# Design review: a minibinder against RNA 2',3'-cyclic phosphodiesterase

The target was RNA 2',3'-cyclic phosphodiesterase from Candidatus Uhrbacteria.

Target sequence: MKKRVFLAVHLPEKLKRELGLVIGEMREKDQRALIKWVNGDGAHITLHFLGDQDEEAIRRISGIVRETAGEYRPTVYALDAVGFFPDAGQPRIIYVAARERDGAMLESLREKIGRRLEQIGIDVDHRTWHPHITLGRIKALGPKSETYASTPVEPREFTVDTVDLTESRLDPAGAIYTVIERFPLHGTGSNS

Starting binder: MSEKEKILEIMKEHGIYNLGDDGLYLAKWKDENGKTRYFVAEDLDDPDLLVELTEDTFYFYLQ

All structures and binding outcomes here are computed predictions, and none was measured.

1. F60H changed a residue in the binder's second helix that lay against the target's F85, I93, Y95 and H132. The mutant was predicted to bind worse, and the starting design remained the incumbent. Histidine kept only the F85 contact, which suggests that a smaller, more polar ring fills this largely hydrophobic pocket poorly.

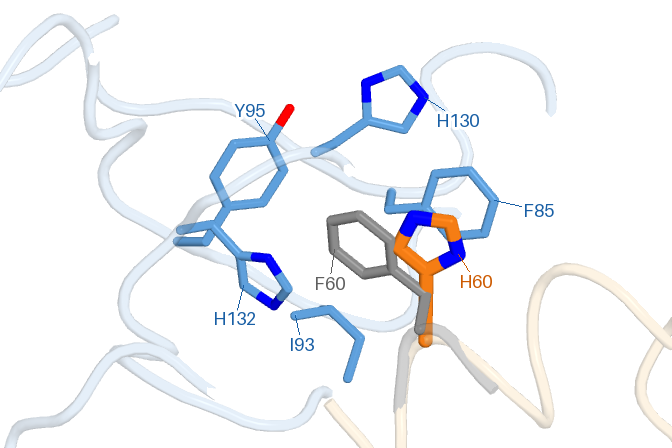
F60H beside the target's F85, I93, Y95, H130 and H132, with the old side chain in gray, the new one in orange and target residues in blue. In every panel, a dashed line is a polar contact in that particular model; the text counts only contacts that most of the models share.

2. T57S/F60I/Q63L changed F60 along with T57, which touched the target's R92, and the terminal Q63, which met the target's T46 and H132. Computed binding went down, and the mutant was dropped. S57 only grazed R92, I60 traded Y95 and H132 for P86 and R92, and L63 left T46 for the target's F85 and I93. Losing the aromatic ring may have mattered, but the mutations were not separated.

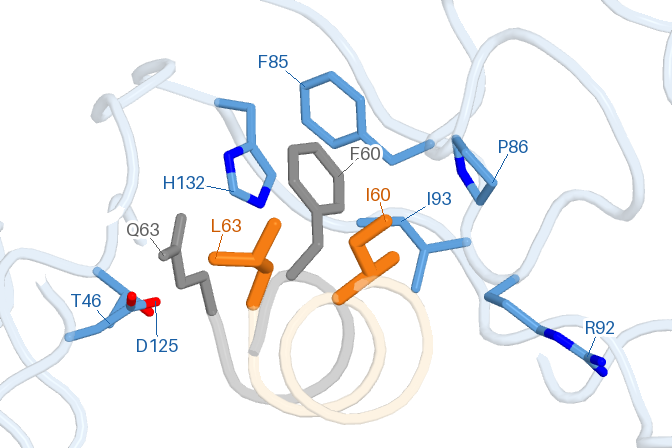
Q63L and F60I among the target's T46, F85, P86, R92, I93 and H132.

3. L19P replaced a loop leucine whose backbone hydrogen-bonded to the target's R4. It was predicted to boost binding and was carried forward. Proline hardly reached R4, while the binder's Q63 gained a backbone hydrogen bond to the target's H44. The local contacts do not explain the gain, though proline may have restrained the loop in a useful shape.

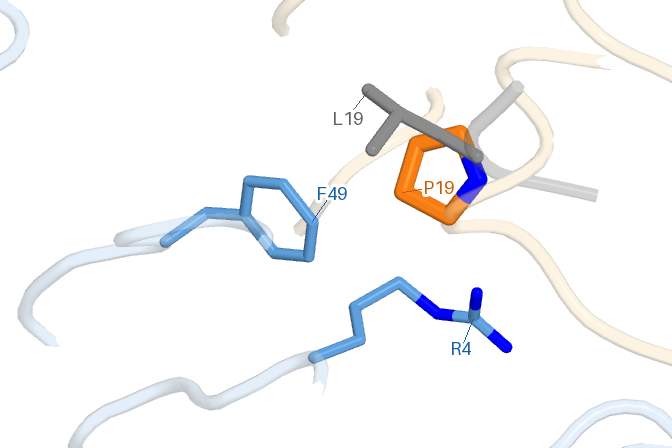
L19P near the target's R4 and F49.

4. F60W altered the phenylalanine seated among the target's F85, I93, Y95 and H132. The mutant was a better predicted binder and became the incumbent. Tryptophan retained those partners and also reached the target's H130. Taken with the histidine and isoleucine mutants, this suggests that the pocket rewards a broad aromatic surface.

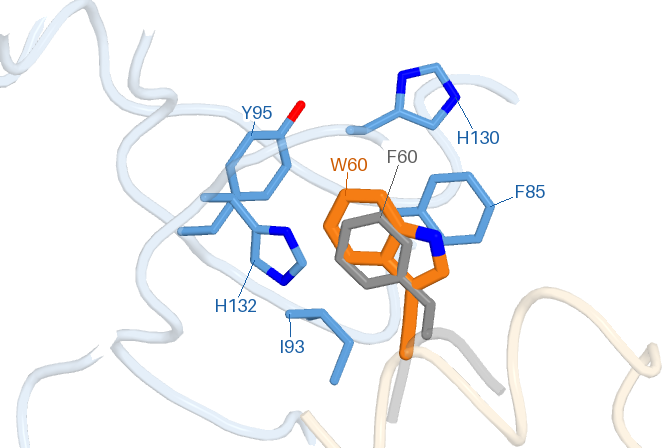
F60W with the target's F85, I93, Y95, H130 and H132.

5. V51I lengthened a loop side chain that rested against the target's R92 and A140. Predicted binding was essentially unchanged, so valine stayed. Isoleucine touched A140 but no longer R92, and its extra carbon apparently bought nothing.

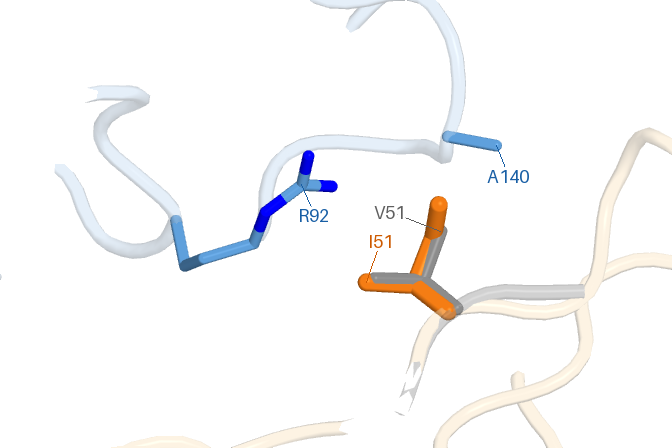
V51I next to the target's R92 and A140.

6. L62F changed a second-helix leucine in contact with the target's F49. The mutant was predicted to bind worse and was set aside. The new ring still met F49, but the binder's N18 lost its hold on the target's R4 and L170. The bulkier, stiffer side chain may have disturbed that loop.

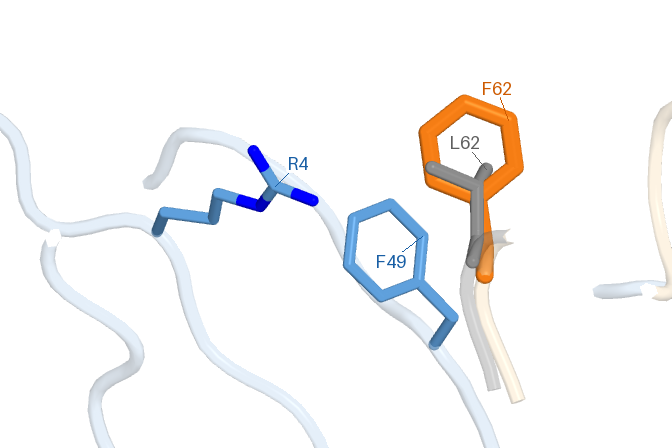
L62F with the target's R4 and F49.

7. Y17R/G20D/L49D changed three loop positions: Y17 brushed the target's R4, G20 shared a backbone hydrogen bond with its A175, and the binder's L49 touched its A140. Predicted binding was greatly improved, and this mutant became the incumbent. The binder settled into a different position, with D20 touching the target's V38, forming a salt bridge with R137 and hydrogen-bonding to Y177. D49 paired with the target's K139, while R17 lay against R4 despite their like charges. The binder's I16, N18 and P19 picked up the target's F49, R137 and F6, respectively. Acids meeting basic residues plausibly helped, but no single mutation can be credited.

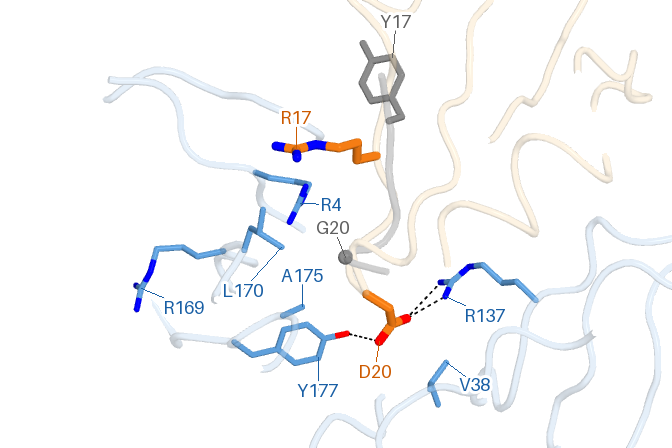
G20D and Y17R near the target's R4, V38, R137, A175 and Y177.

8. P19L/Y59N/Q63H altered P19, now nestled against the target's F6, F49 and Y177, together with Y59, which touched its D125, and Q63, which lay against its T46 and H132. The mutant was a much poorer predicted binder and was discarded. The binder moved, leaving L19 with only a glancing contact to the target's L170. N59 hydrogen-bonded to the target's R127, and H63 stayed by T46 and H132 but lost the backbone bonds to T134 and R137. Losing proline's aromatic contacts is a plausible cause, although the other mutations may have contributed.

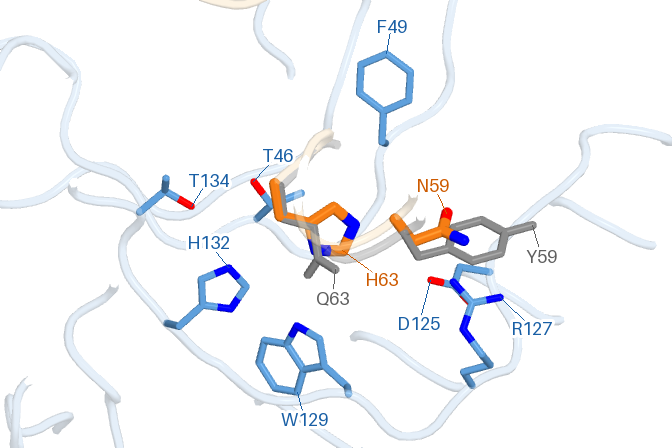
Q63H and Y59N with the target's T46, D125, R127, H132 and T134.

9. N18A trimmed a loop asparagine that leaned on the target's R137. Predicted binding was reduced, and the incumbent stood. Alanine made only faint contact with R137, and the binder's D21 lost its salt bridge to the target's R4. Asparagine may therefore support the surrounding loop as well as touching the target.

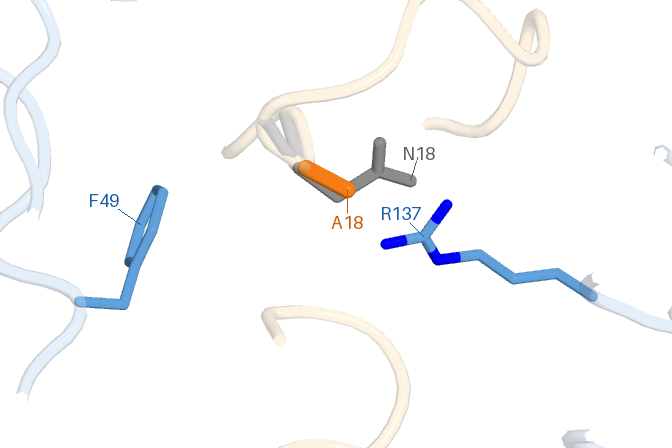
N18A near the target's F49 and R137.

10. N18S put a small polar residue in place of the same asparagine beside the target's R137. This mutation was predicted to diminish binding and was not kept. Serine hydrogen-bonded to R137 and, through its backbone, to the target's R4, but the binder's P19 came away from the target's F6 and Y177. Both shorter side chains disturbed neighboring contacts, so asparagine's size and shape seem to matter more than simply offering a hydrogen bond.

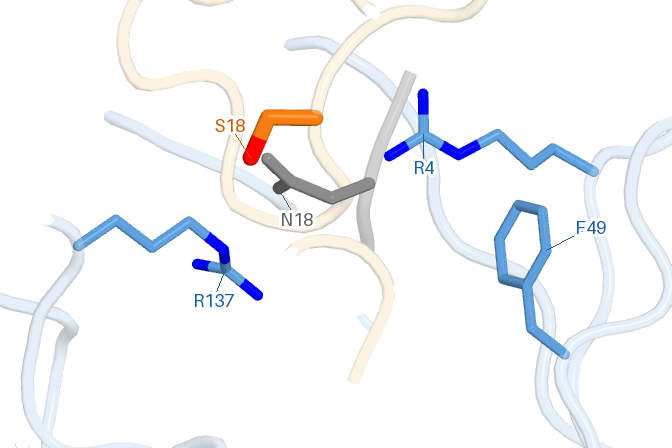
N18S with the target's R4, F49 and R137.

11. V51L replaced a valine that by now only skimmed the target's R92 and K139. Computed binding stayed about level, and the incumbent was retained. Leucine made fuller contact with K139 to no evident benefit. As with isoleucine, the position appeared peripheral and indifferent to a little extra bulk.

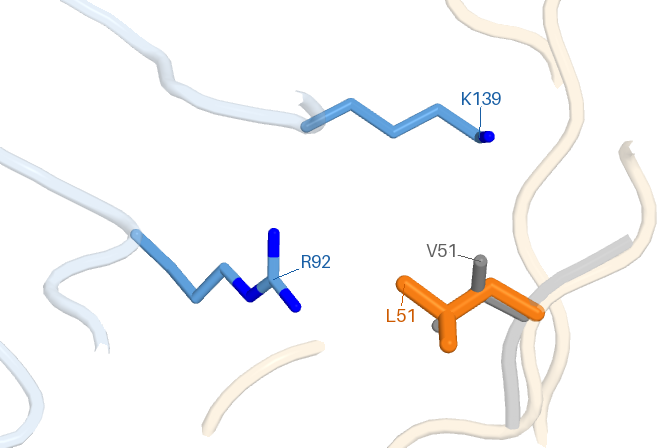
V51L beside the target's R92 and K139.

12. D21L/E55D/D56V changed three acids: D21 formed a salt bridge with the target's R4 and touched its L170, E55 lay along its R127, and D56 paired with R127 and touched F85. The mutant was predicted to bind far worse and was dropped. It could not be placed reliably on the target, so its contacts cannot be interpreted. Replacing salt-bridging acids with hydrophobic residues could have been costly, but so could shortening E55.

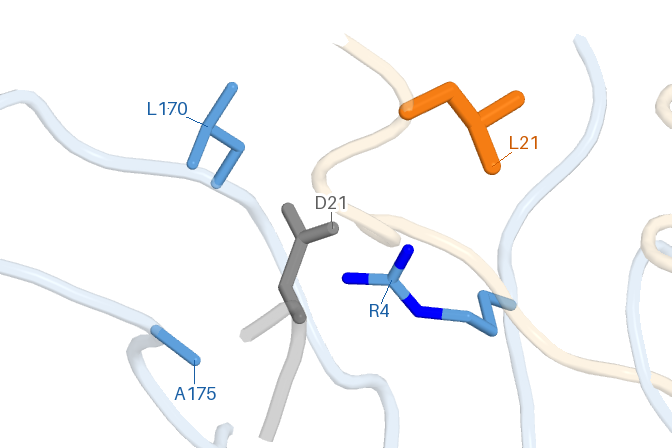
D21L near the target's R4, L170 and A175, with the mutant overlaid on the earlier design's pose.

13. K28D/E42Q/Y61V changed K28 and E42, which formed salt bridges with the target's D123 and K36, respectively, and Y61, which lay across its R92, I93 and R137 and hydrogen-bonded to the backbone of I138. Computed binding went down sharply, and the incumbent stayed. D28 had no consistent partner, and Q42 touched the target's K139 instead. V61 kept only the I93 contact and a backbone bond to R137. The lost charge pairs and the lost ring are all plausible causes.

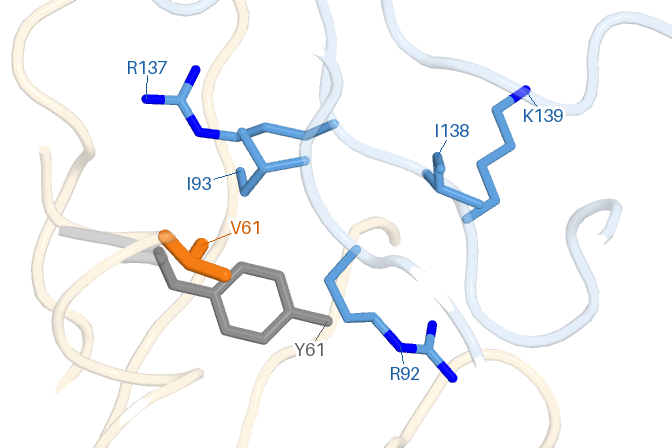
Y61V among the target's R92, I93, R137, I138 and K139.

14. Q63E added a charge to the terminal glutamine, which touched the target's T46 and H132 and made backbone hydrogen bonds to T134 and R137. The mutant was a far poorer predicted binder and was not adopted. Glutamate gained a salt bridge with the target's R127 but sat close to its acidic D125, and the binder's W60 lost the target's Y95 and H132. Repulsion and a less well seated tryptophan probably outweighed the new pairing.

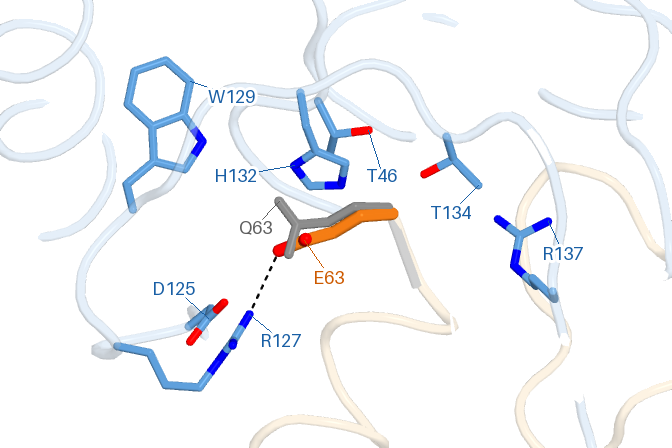
Q63E with the target's T46, D125, R127, H132, T134 and R137.

15. D22E lengthened a loop acid that touched and hydrogen-bonded to the target's K36 and formed a salt bridge with its R137. Predicted binding was greatly reduced, so aspartate stayed. Glutamate found no lasting contact, and the binder's P19 lost the target's F6 and F49. Since the charge was the same, the site likely depends on aspartate's shorter reach.

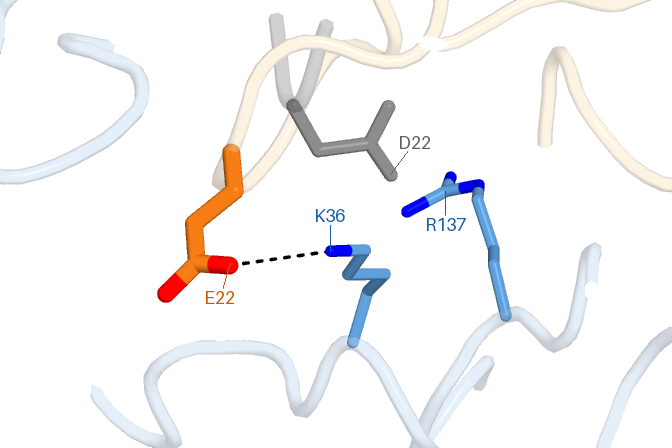
D22E near the target's K36 and R137.

16. I16K replaced a loop isoleucine that rested on the target's F49. The mutation was predicted to diminish binding markedly and was discarded. Lysine did not engage the target consistently, and the binder's P19 again left F6 and F49. A flexible, charged side chain probably could not sustain this hydrophobic cluster, especially near the target's basic R4.

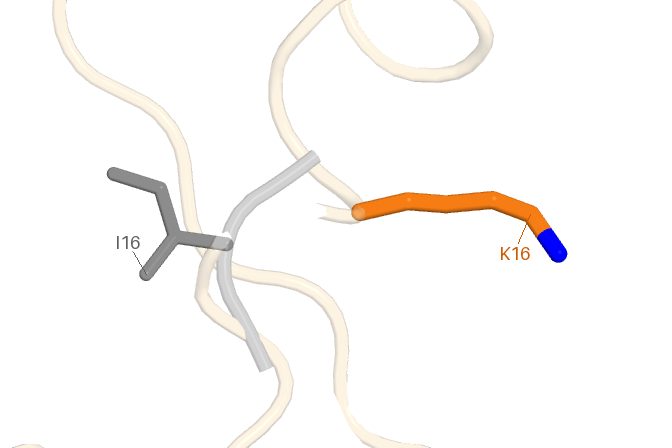
I16K, with the old binder overlaid on the new pose and no target residue close enough to be drawn.

17. E55D shortened a second-helix glutamate that lay along the target's R127. The mutant was predicted to bind much worse, and the incumbent was kept. Aspartate still touched R127 and even formed a salt bridge with it, yet the binder's I16 lost the target's F49 and its D21 lost R4. The local contacts do not explain so large a drop, although aspartate's weaker helix preference might contribute. This mutation may also account for part of the loss in D21L/E55D/D56V.

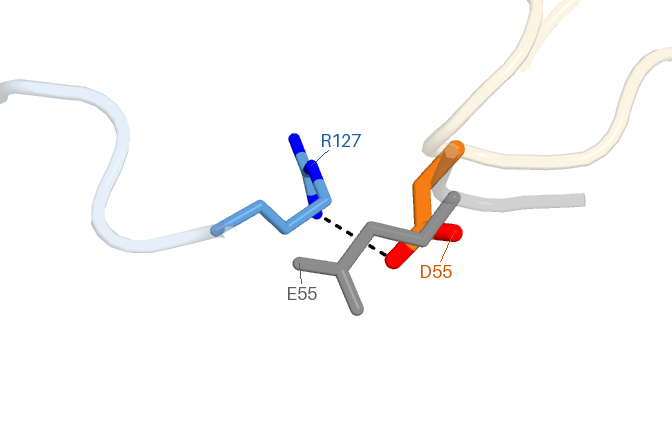
E55D beside the target's R127.

The best design overall was mutant 7, carrying Y17R/L19P/G20D/L49D/F60W relative to the start. It was predicted to bind far better than the starting design, and its interface was modeled with confidence.

Final binder: MSEKEKILEIMKEHGIRNPDDDGLYLAKWKDENGKTRYFVAEDLDDPDDLVELTEDTFYWYLQ

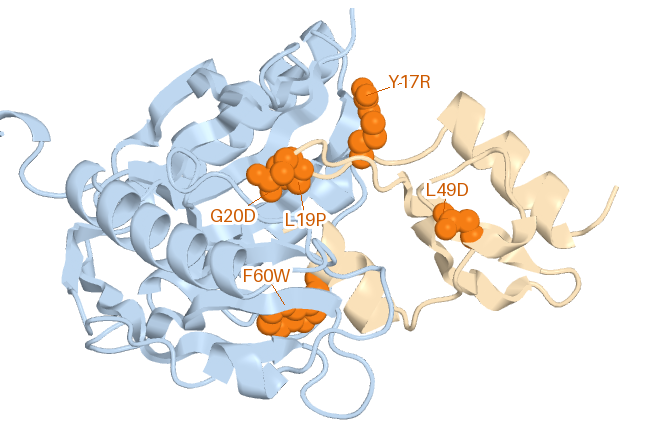
The whole final complex, with the target in pale blue, the binder in pale orange and side chains that differ from the start as orange spheres.

The predictions favor a binder that grips this target with both the loop spanning positions 16 to 22 and the second helix with its terminal residue. In the loop, they favor hydrophobic I16 and P19 against the aromatic patch around the target's F49, and asparagine at 18 beside R137. Aspartates at 20, 21 and 22 suit the target's basic R137, R4 and K36, as D49 suits K139, although only D22 among these was tested alone.

In the helix, the predictions favor a large aromatic residue at 60, with tryptophan the best tried, for the pocket formed by the target's F85, I93, Y95, H130 and H132. They also favor glutamate at 55, leucine at 62 and neutral glutamine at 63. The evidence for keeping K28, E42, D56 and Y61 comes only from combined mutants, while position 51 tolerated valine, isoleucine or leucine.

The changes to avoid, by these predictions, are lysine at 16, a shorter residue at 18, a smaller one at 60, phenylalanine at 62 and an acid at 63 near the target's D125. Swapping aspartate and glutamate at 22 or 55 was also strongly disfavored, so matching this target's charges appears to help only when side-chain length fits too.